Side-chain preferences of a minibinder against a Roseobacteraceae short subunit dehydrogenase

A loop histidine stands out among the largely nonpolar residues of the site examined on this target, a short subunit dehydrogenase from Roseobacteraceae. Mutants of a 67-residue minibinder were compared in turn with the best design so far, termed the current lead. Nothing was measured in the laboratory; all structures and outcomes were computed predictions.

The target sequence was: MTRLFGVSVFTGKVVLVSGAGHPLGRAMVRRLSGFGARIVAIDTEAQAMHRLAAHRPDRIEPLALDLTDPEACMILGESWGGEPLHLVYDFSALNAGKGGIGQVAARSDGLLTSIARGLRAGPGRAIVGLPDDEDGAVSGMLAAMVRQWNAALAPAKLHGVTISGATKHWTAARLTSSGDLMLALSHPVTRALAGGVVMKDGAWAEATGKDDDGGC

The starting binder sequence was: LPEVVRNAKVDKGSQDFINFWRLVKKVYLQLISSVSDDEVDEFLRDFIKVFKYDMRKKRRREEGLEE

Predicted starting complex, target first:
């Protein structure tokens, strides 16, 4: 029987997906449950999380929490404790739209702090999805935050991924390519890239004129 | 193309593969300066398996679920 990379790596792993209501979050929950992962899917809308969990109720635990609320983060952290956490996909920042850097930082920082013991116990891998804000100052600060989060979570490893137009249309092709990048950054070899930020553009990060023209 | 990708039994002319490789190339270029050649090849072989999985899933959707 042919074995796929993602299948064997994720079987039996404990995975947390925050922002799981986002189209990419829903797609990742479905893909990883298909690989045999045990998933905690977190977002604010309880009914949406229950519908998502119905896809594989034996593998997906729905959790309706607002992680911008410090009390919710504290409760999550106390409940998780030191239980091993192997993989985190944090998409909570992707719905921010025009949110300032403070809102981006608070959403991800609260989550990461709350589950840090579990990530260290894995040790785990975290991938944080970040909106591609065309204001260059935000991009620079996001890169610094990713470096800082990665250093603070050792021996766990953390990566940042910027995604443009995260609130726009999510085609099947865009979901597949974005999900493939998330899986690539979860590979044992790519731990060497931890602390960095990879640009993703589900539609065209590298397409059209500007990036082709200036990327080299 | 890296040798592992060149030797892969996939339709490299398809738009699906072109899109896949454009994405993977970003990670590949960072890896070649960070890890050994053997580790790069391991990553590439594993990730071609992801592409094949994606293509099987896409075909099943197109053939099995015509809404």
């Amino acid at each position: 029987m042919t074995r796929l990379f993602g299948v064997s790596v994720f079987t039996g792993k404990v995975v947390l997906v925050s922002g799981a209501g986002h189209p990419l979050g829903r797609a990742m929950v479905r893909r990883l449950s298909g690989f045999g992962a045990r998933i905690v899917a977190i977002d604010t809308e309880a009914q949406a999380m229950h519908r998502l969990a119905a896809h594989r109720p034996d593998r997906i635990e729905p959790l309706a929490l607002d992680l911008t609320d410090p009390e919710a983060c504290m409760i999550l952290g106390e409940s998780w404790g030191g239980e091993p956490l192997h993989l985190v996909y944090d998409f909570s920042a992707l719905n921010a739209g025009k949110g300032g850097i403070g809102q981006v930082a608070a959403r991800s920082d609260g989550l990461l702090t709350s589950i840090a013991r579990g990530l260290r116990a894995g040790p785990g891998r975290a991938i944080v999805g970040l909106p591609d804000d065309e204001d260059g100052a935000v991009s620079g600060m996001l890169a610094a935050m990713v470096r800082q989060w990665n250093a603070a979570l050792a021996p766990a490893k953390l990566h940042g991924v910027t995604i443009s137009g995260a609130t726009k249309h999510w085609t099947a092709a865009r979901l597949t390519s974005s999900g493939d990048l998330m899986l690539a950054l979860s590979h044992p070899v790519t731990r060497a890239l931890a602390g960095g930020v990879v640009m993703k553009d589900g539609a065209w990060a590298e397409a059209t004129g500007k990036d082709d023209d200036g990327g080299c | 193309l890296p040798e592992v990708v060149r030797n892969a039994k996939v339709d490299k002319g398809s738009q699906d593969f072109i899109n896949f490789w454009r994405l993977v190339k970003k990670v590949y270029l960072q890896l070649i300066s960070s890890v050994s050649d053997d580790e790069v090849d391991e990553f590439l072989r594993d990730f071609i398996k992801v592409f094949k999985y994606d293509m099987r899933k896409k075909r099943r959707r197109e053939e099995g679920l015509e809404e």

In the starting model, the binder's third helix ran past that histidine, His187, towards target Arg31 and Phe35. Its second helix met target Leu181, Val189 and Leu193.

The first mutant combined Phe43 to Trp, Phe47 to Ser and Asp54 to Pro, and was predicted to be a far looser partner. Both phenylalanines had rested around target Ala184, and Asp54 had formed a salt bridge with target Arg31. The mutant could not be placed reliably. Crowding by tryptophan, lost nonpolar surface and helix disruption by proline were all plausible causes.

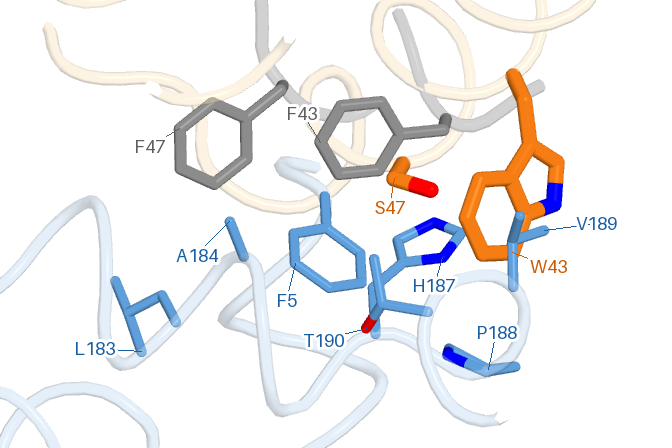
Phe43 to Trp and Phe47 to Ser overlaid on the earlier pose near target Leu183, Ala184 and His187, with old side chains gray, new ones orange and target residues blue. Only one of the repeated predictions is pictured each time, with dashes for its possible hydrogen bonds; the text follows the consensus of the predictions, so the two can differ.

Predicted binding after Arg56 to Phe was much weaker. This third-helix arginine had only grazed target Leu4, yet its replacement left no dependable model of the complex. So marginal a contact did not explain the size of the loss.

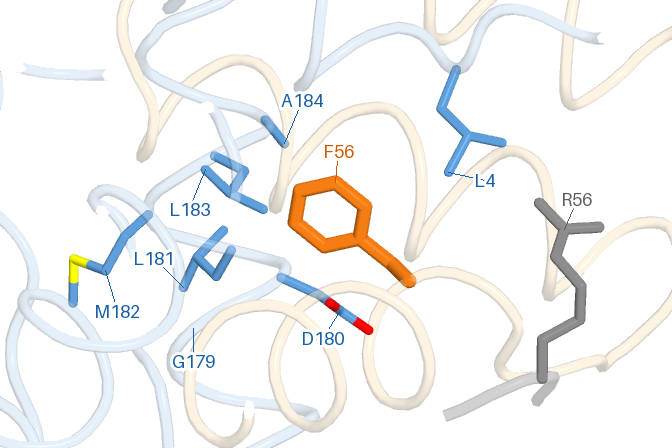
Binder Arg56 to Phe superimposed on the earlier pose, with target Leu4 and residues Gly179 through Ala184.

Setting Asp46 to Tyr against the current lead gave the lead a large computed advantage. Asp46, on the third helix, had lain against target His187 and hydrogen bonded to it, whereas the mutant had no convincing placement. A short carboxylate can accept a hydrogen bond from histidine at close range, a geometry that tyrosine probably could not reproduce.

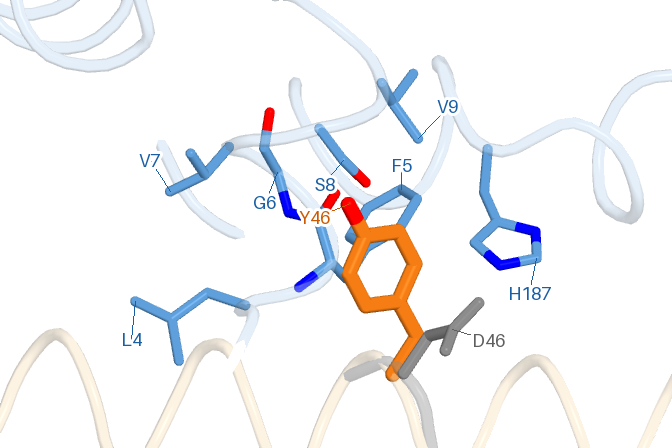
Asp46 to Tyr overlaid on the earlier pose, with target Val9 and His187.

With Asp54 to Tyr, the binder was predicted to become a tighter partner, and this mutant became the current lead. The aspartate had paired with target Arg31 but also sat near the like charge of target Asp180. Tyrosine gave up the salt bridge and lay against target Thr176. Relief of repulsion and the new packing may together have outweighed the lost ion pair.

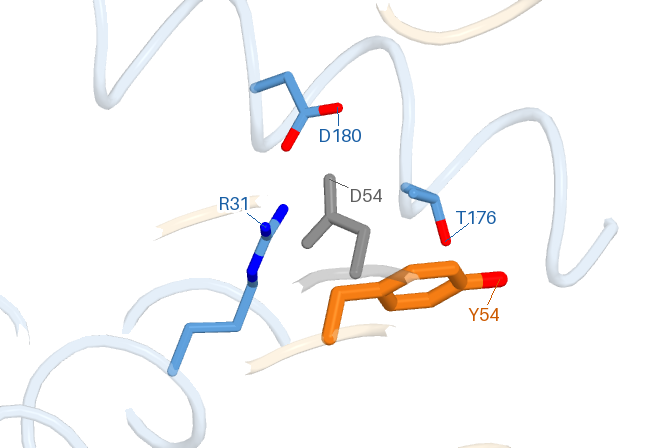
Asp54 to Tyr with target Arg31, Thr176 and Asp180.

Modelled binding after Leu23 to Lys with Lys49 to Pro was far weaker. Leu23, on the second helix, had contacted target Ser177, Asp180 and Leu181, while Lys49 had only brushed target Gly6 and Val7. No reliable complex emerged. Proline lacks the backbone hydrogen bond donor that a helix relies on, but its effect could not be separated from that of the new charge at position 23.

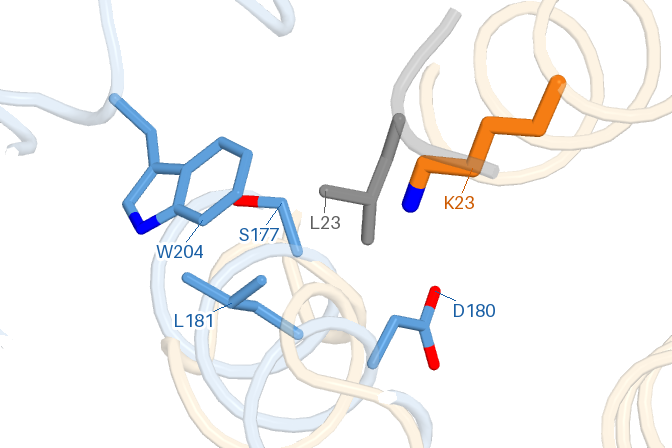
Leu23 to Lys placed on the earlier pose near target Ser177, Asp180 and Leu181.

Between Phe43 to Ser and the current lead, the prediction strongly favored the lead. The ring had reached from the third helix to target Ala184, His187, Val189 and Thr190, and without it the binder's position became uncertain. A small polar serine presumably left this central patch uncovered.

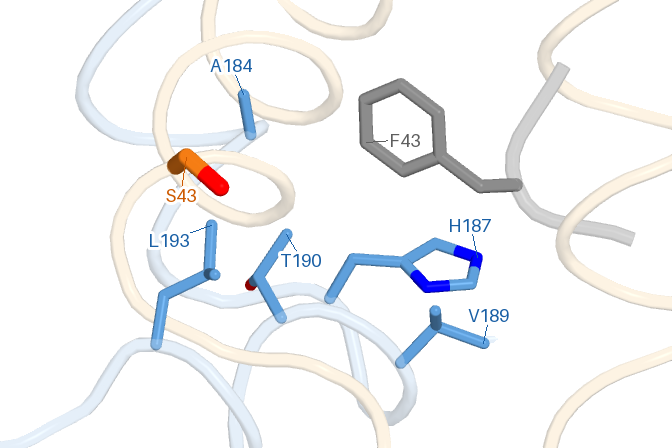
Phe43 to Ser overlaid on the earlier pose among target Ala184, His187, Val189 and Thr190.

Introducing Lys26 to His and Asp46 to Leu was predicted to loosen the association greatly. Lys26, on the second helix, had made only glancing contact with target Lys200, and the mutant could not be positioned with confidence. Leucine resembles aspartate in shape, but its side chain cannot hydrogen bond to target His187. That loss was a likely cause, although the pairing left it unproven.

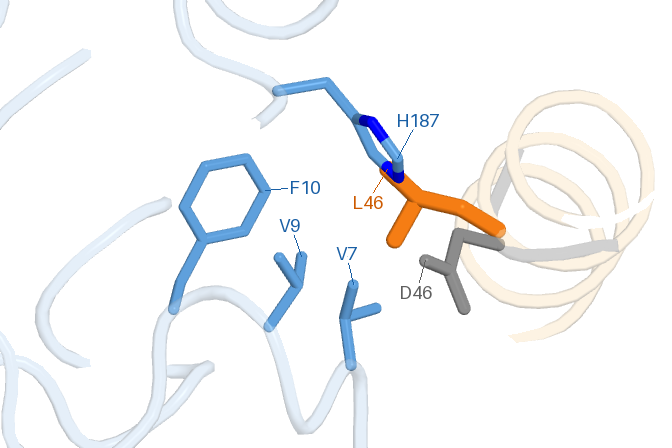
Asp46 to Leu superimposed on the earlier pose, with target Val7, Val9, Phe10 and His187.

Computed binding after Leu23 to Gln, Ser33 to Lys and Ser34 to Lys was stronger, and all three second-helix substitutions were carried forward. Gln23 retained the contact with target Ser177 but not those with Asp180 and Leu181. Position 33 had no persistent partner before or after. Lys34 lay against target Leu193, which serine had scarcely reached. The long aliphatic stem of lysine may have helped, as may its greater helix propensity, but no one substitution could be credited.

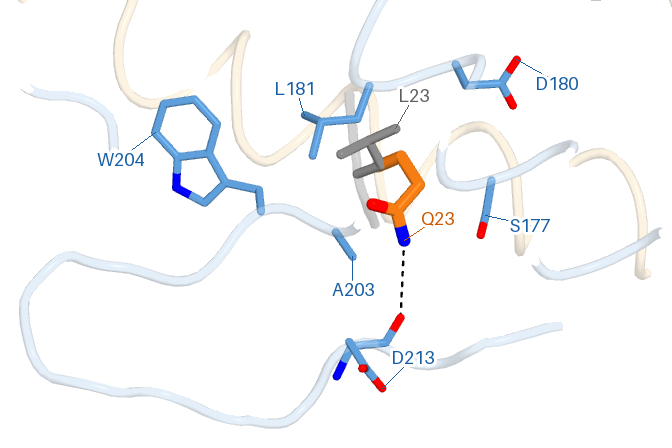
Leu23 to Gln with target Ser177, Asp180, Leu181 and Trp204.

The mutant carrying Phe20 to Leu and Tyr53 to Phe fell far behind the current lead in predicted binding. On the second helix, Leu20 rested on target Asp180, which phenylalanine had only skimmed. On the third, Phe53 kept target Phe35 but lost Gly34. Binder Val50 also left target Val7, while binder Glu42 gained target His187. These modest exchanges did not readily account for so large a decline.

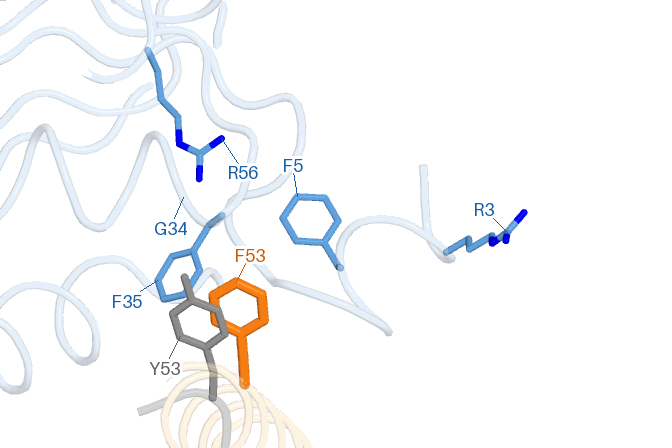
Tyr53 to Phe in the double mutant, with target Phe5, Gly34 and Phe35.

Tyr53 to Phe alone gave an essentially unchanged partner in the prediction and was not retained. The ring kept target Gly34 and Phe35 and added Phe5, and binder Glu42 again met target His187. The hydroxyl therefore seemed dispensable here, which implicated Phe20 to Leu, alone or in combination, in the preceding loss.

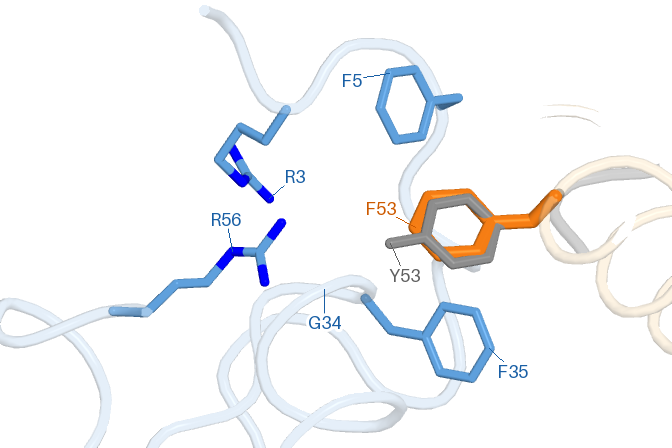
Tyr53 to Phe alone, with target Phe5, Gly34 and Phe35.

Binding after Gln23 to Ser, Asp46 to Gln and Tyr53 to Gln was expected to be much weaker. The original residues had engaged target Ser177, His187 and the Gly34 and Phe35 pair, respectively, and no trustworthy arrangement remained. Disturbing three separate contact points may have been too much, though their shares were unresolved.

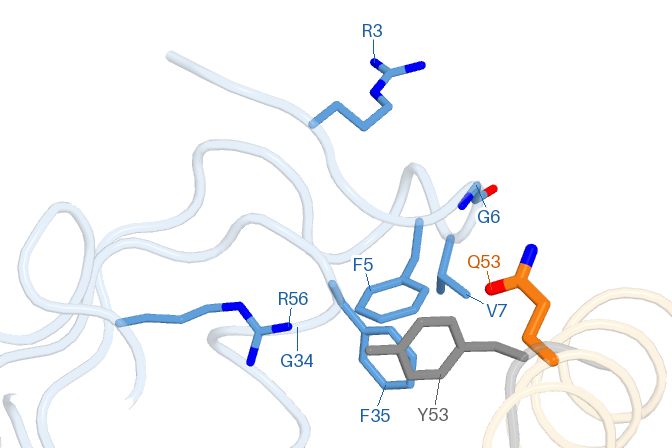
Tyr53 to Gln with target Val7, Gly34 and Phe35.

Compared with the current lead, Phe47 to Met with Tyr54 to Asp had the predicted advantage, and both were carried forward. Met47, on the third helix, kept target Leu183 and Ala184 but no longer touched His187. Asp54 exchanged target Thr176 for the Arg31 salt bridge, again near Asp180. Binder Phe20 and Gln23 settled against target Asp180, Gln23 also reached target Leu181, and binder Phe43 lost target Thr190. Because aspartate had earlier been inferior to tyrosine, a better fit by the flexible methionine was an attractive explanation, but it was never tested alone.

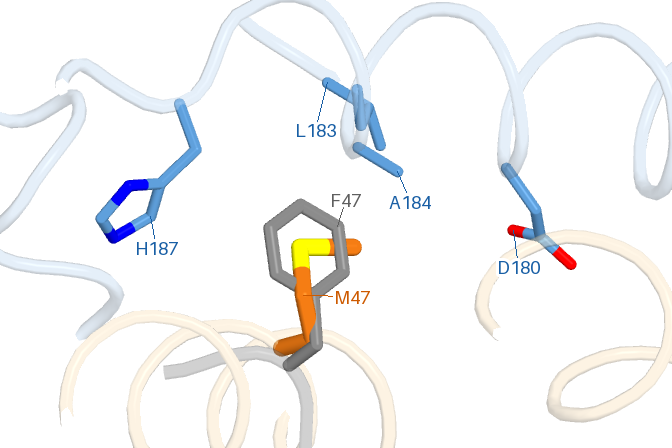
Phe47 to Met with target Asp180, Leu183, Ala184 and His187.

Adding Glu39 to Asp and Arg60 to Lys left the modelled affinity about the same, and the lead stood. Both third-helix substitutions conserved charge. Asp39 still met target Val189, position 60 traded a faint contact with target Met1 for one with Leu4, and binder Lys26 gained target Gly202. Exact side-chain shape appeared to matter little for this pair.

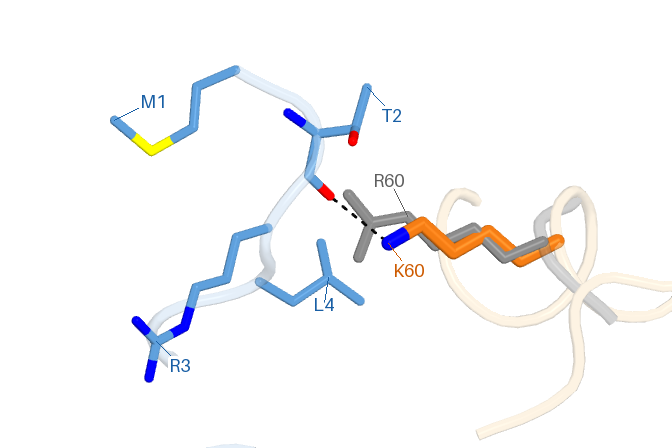
Arg60 to Lys with target residues Met1 through Leu4.

Predicted binding after Phe43 to Leu and Asp46 to Glu was far weaker. Leu43 kept target Ala184 and His187 but lost Val189. Glu46 lost the hydrogen bond to target His187 and the contact with Val9, merely brushing Gly6 and His187. The binder shifted, its Gln23 leaving target Asp180 and its Tyr53 losing both target Val7 and a hydrogen bond to the Gly34 backbone. Conserving hydrophobicity and charge was apparently insufficient, which suggested a need for precise shape at one or both positions.

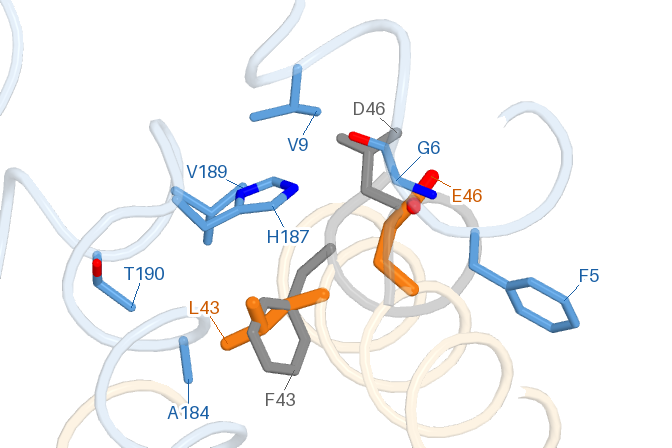
Phe43 to Leu and Asp46 to Glu with target Val9, Ala184, His187 and Val189.

Against Gln30 to Gly, Lys34 to Ala and Asp54 to Gly, the current lead held a wide computed margin. Gln30 and Lys34 had both covered target Leu193, Gln30 had also met target Trp204, and Asp54 had paired with target Arg31. The trimmed binder found no well-defined position. Lost packing and two helix-weakening glycines could each have contributed.

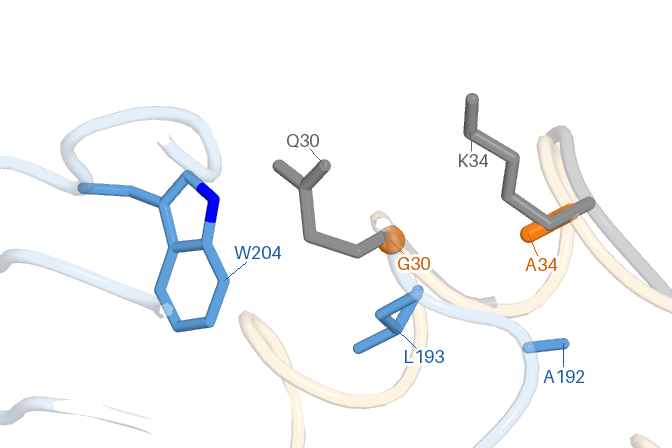
Gln30 to Gly and Lys34 to Ala overlaid on the earlier pose, with target Ala192, Leu193 and Trp204.

The mutant with Val50 to Ile and Asp54 to Gly was predicted to hold the target about as well as the lead and was not kept. Isoleucine extended the third-helix contact with target Phe35 to Val7 and Leu183, while glycine made no lasting contact. Binder Phe43 regained target Thr190, but binder Gln23, Asp46 and Tyr53 lost target Asp180, Val9 and Val7, respectively. The Arg31 salt bridge again seemed inessential, although added packing may have masked a cost.

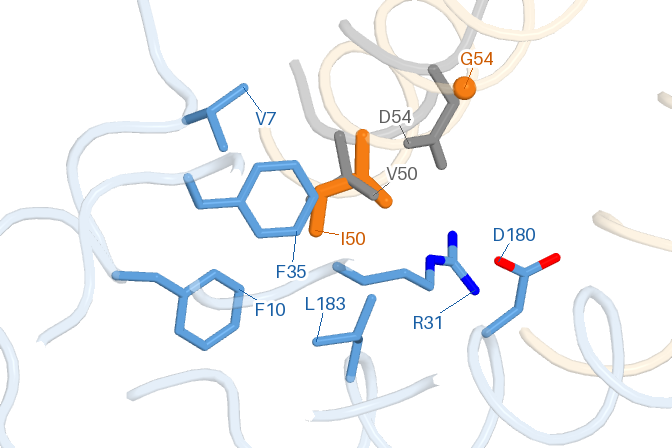
Val50 to Ile and Asp54 to Gly with target Val7, Arg31, Phe35 and Leu183.

Modelled binding after Phe20 to Ile, Glu39 to Asp and Glu42 to Gln was much weaker. Ile20 lost target Asp180, Asp39 kept target Val189, and Gln42 drew back to a faint contact with target His187. Elsewhere, binder Gln23 and Val27 lost target Leu181 and Leu185, amid some gains such as binder Lys34 on target Ala192. Since Asp39 had appeared in a neutral mutant, suspicion fell on positions 20 and 42.

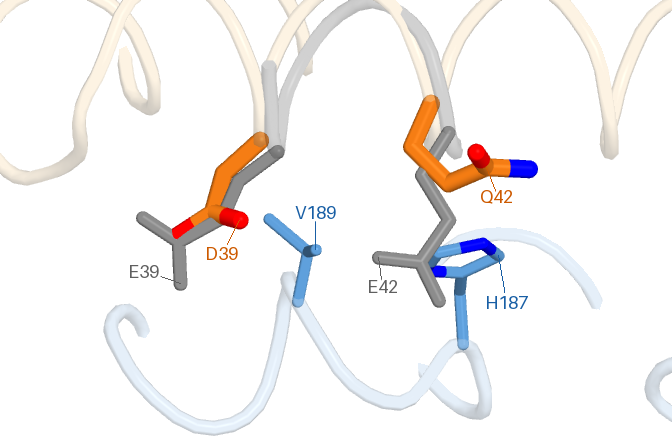
Glu39 to Asp and Glu42 to Gln with target His187 and Val189.

The best design overall was the lead established by Phe47 to Met with Tyr54 to Asp. It differed from the start by Gln23, Lys33, Lys34 and Met47, had a confidently modelled interface, and was predicted to bind far better.

Its sequence was: LPEVVRNAKVDKGSQDFINFWRQVKKVYLQLIKKVSDDEVDEFLRDMIKVFKYDMRKKRRREEGLEE

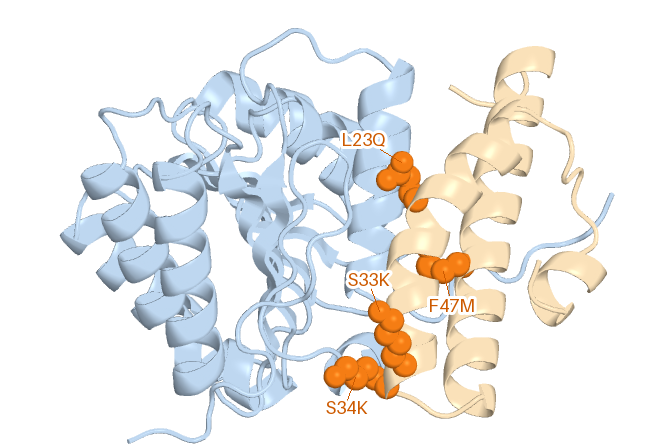
The final complex, with the target pale blue, the binder pale orange and the side chains that differ from the start as orange spheres.

The predictions favored an interface centered on target His187, with a short hydrogen bond acceptor at binder Asp46 and an aromatic ring at binder Phe43 spanning target Ala184 and Val189. Every mutant that altered either fared far worse, even the conservative pairing of leucine and glutamate. Further along the third helix, the favored arrangement placed methionine at position 47 against target Leu183 and Ala184, a branched nonpolar residue at 50, and tyrosine or phenylalanine at 53 beside target Phe35. Position 54 did not require its salt bridge, and positions 39 and 60 tolerated a pair of charge-conserving substitutions.

On the second helix, the predictions favored Gln23, Lys33 and Lys34 as a set, with Gln30, Leu31 and Lys34 covering target Leu193. They also supported keeping binder Phe20, whose aliphatic replacements appeared only in much poorer combinations, and binder Arg56, for reasons its contacts did not reveal. Prolines within the third helix and the simultaneous trimming of several contact residues were disfavored, although that evidence came solely from combined substitutions.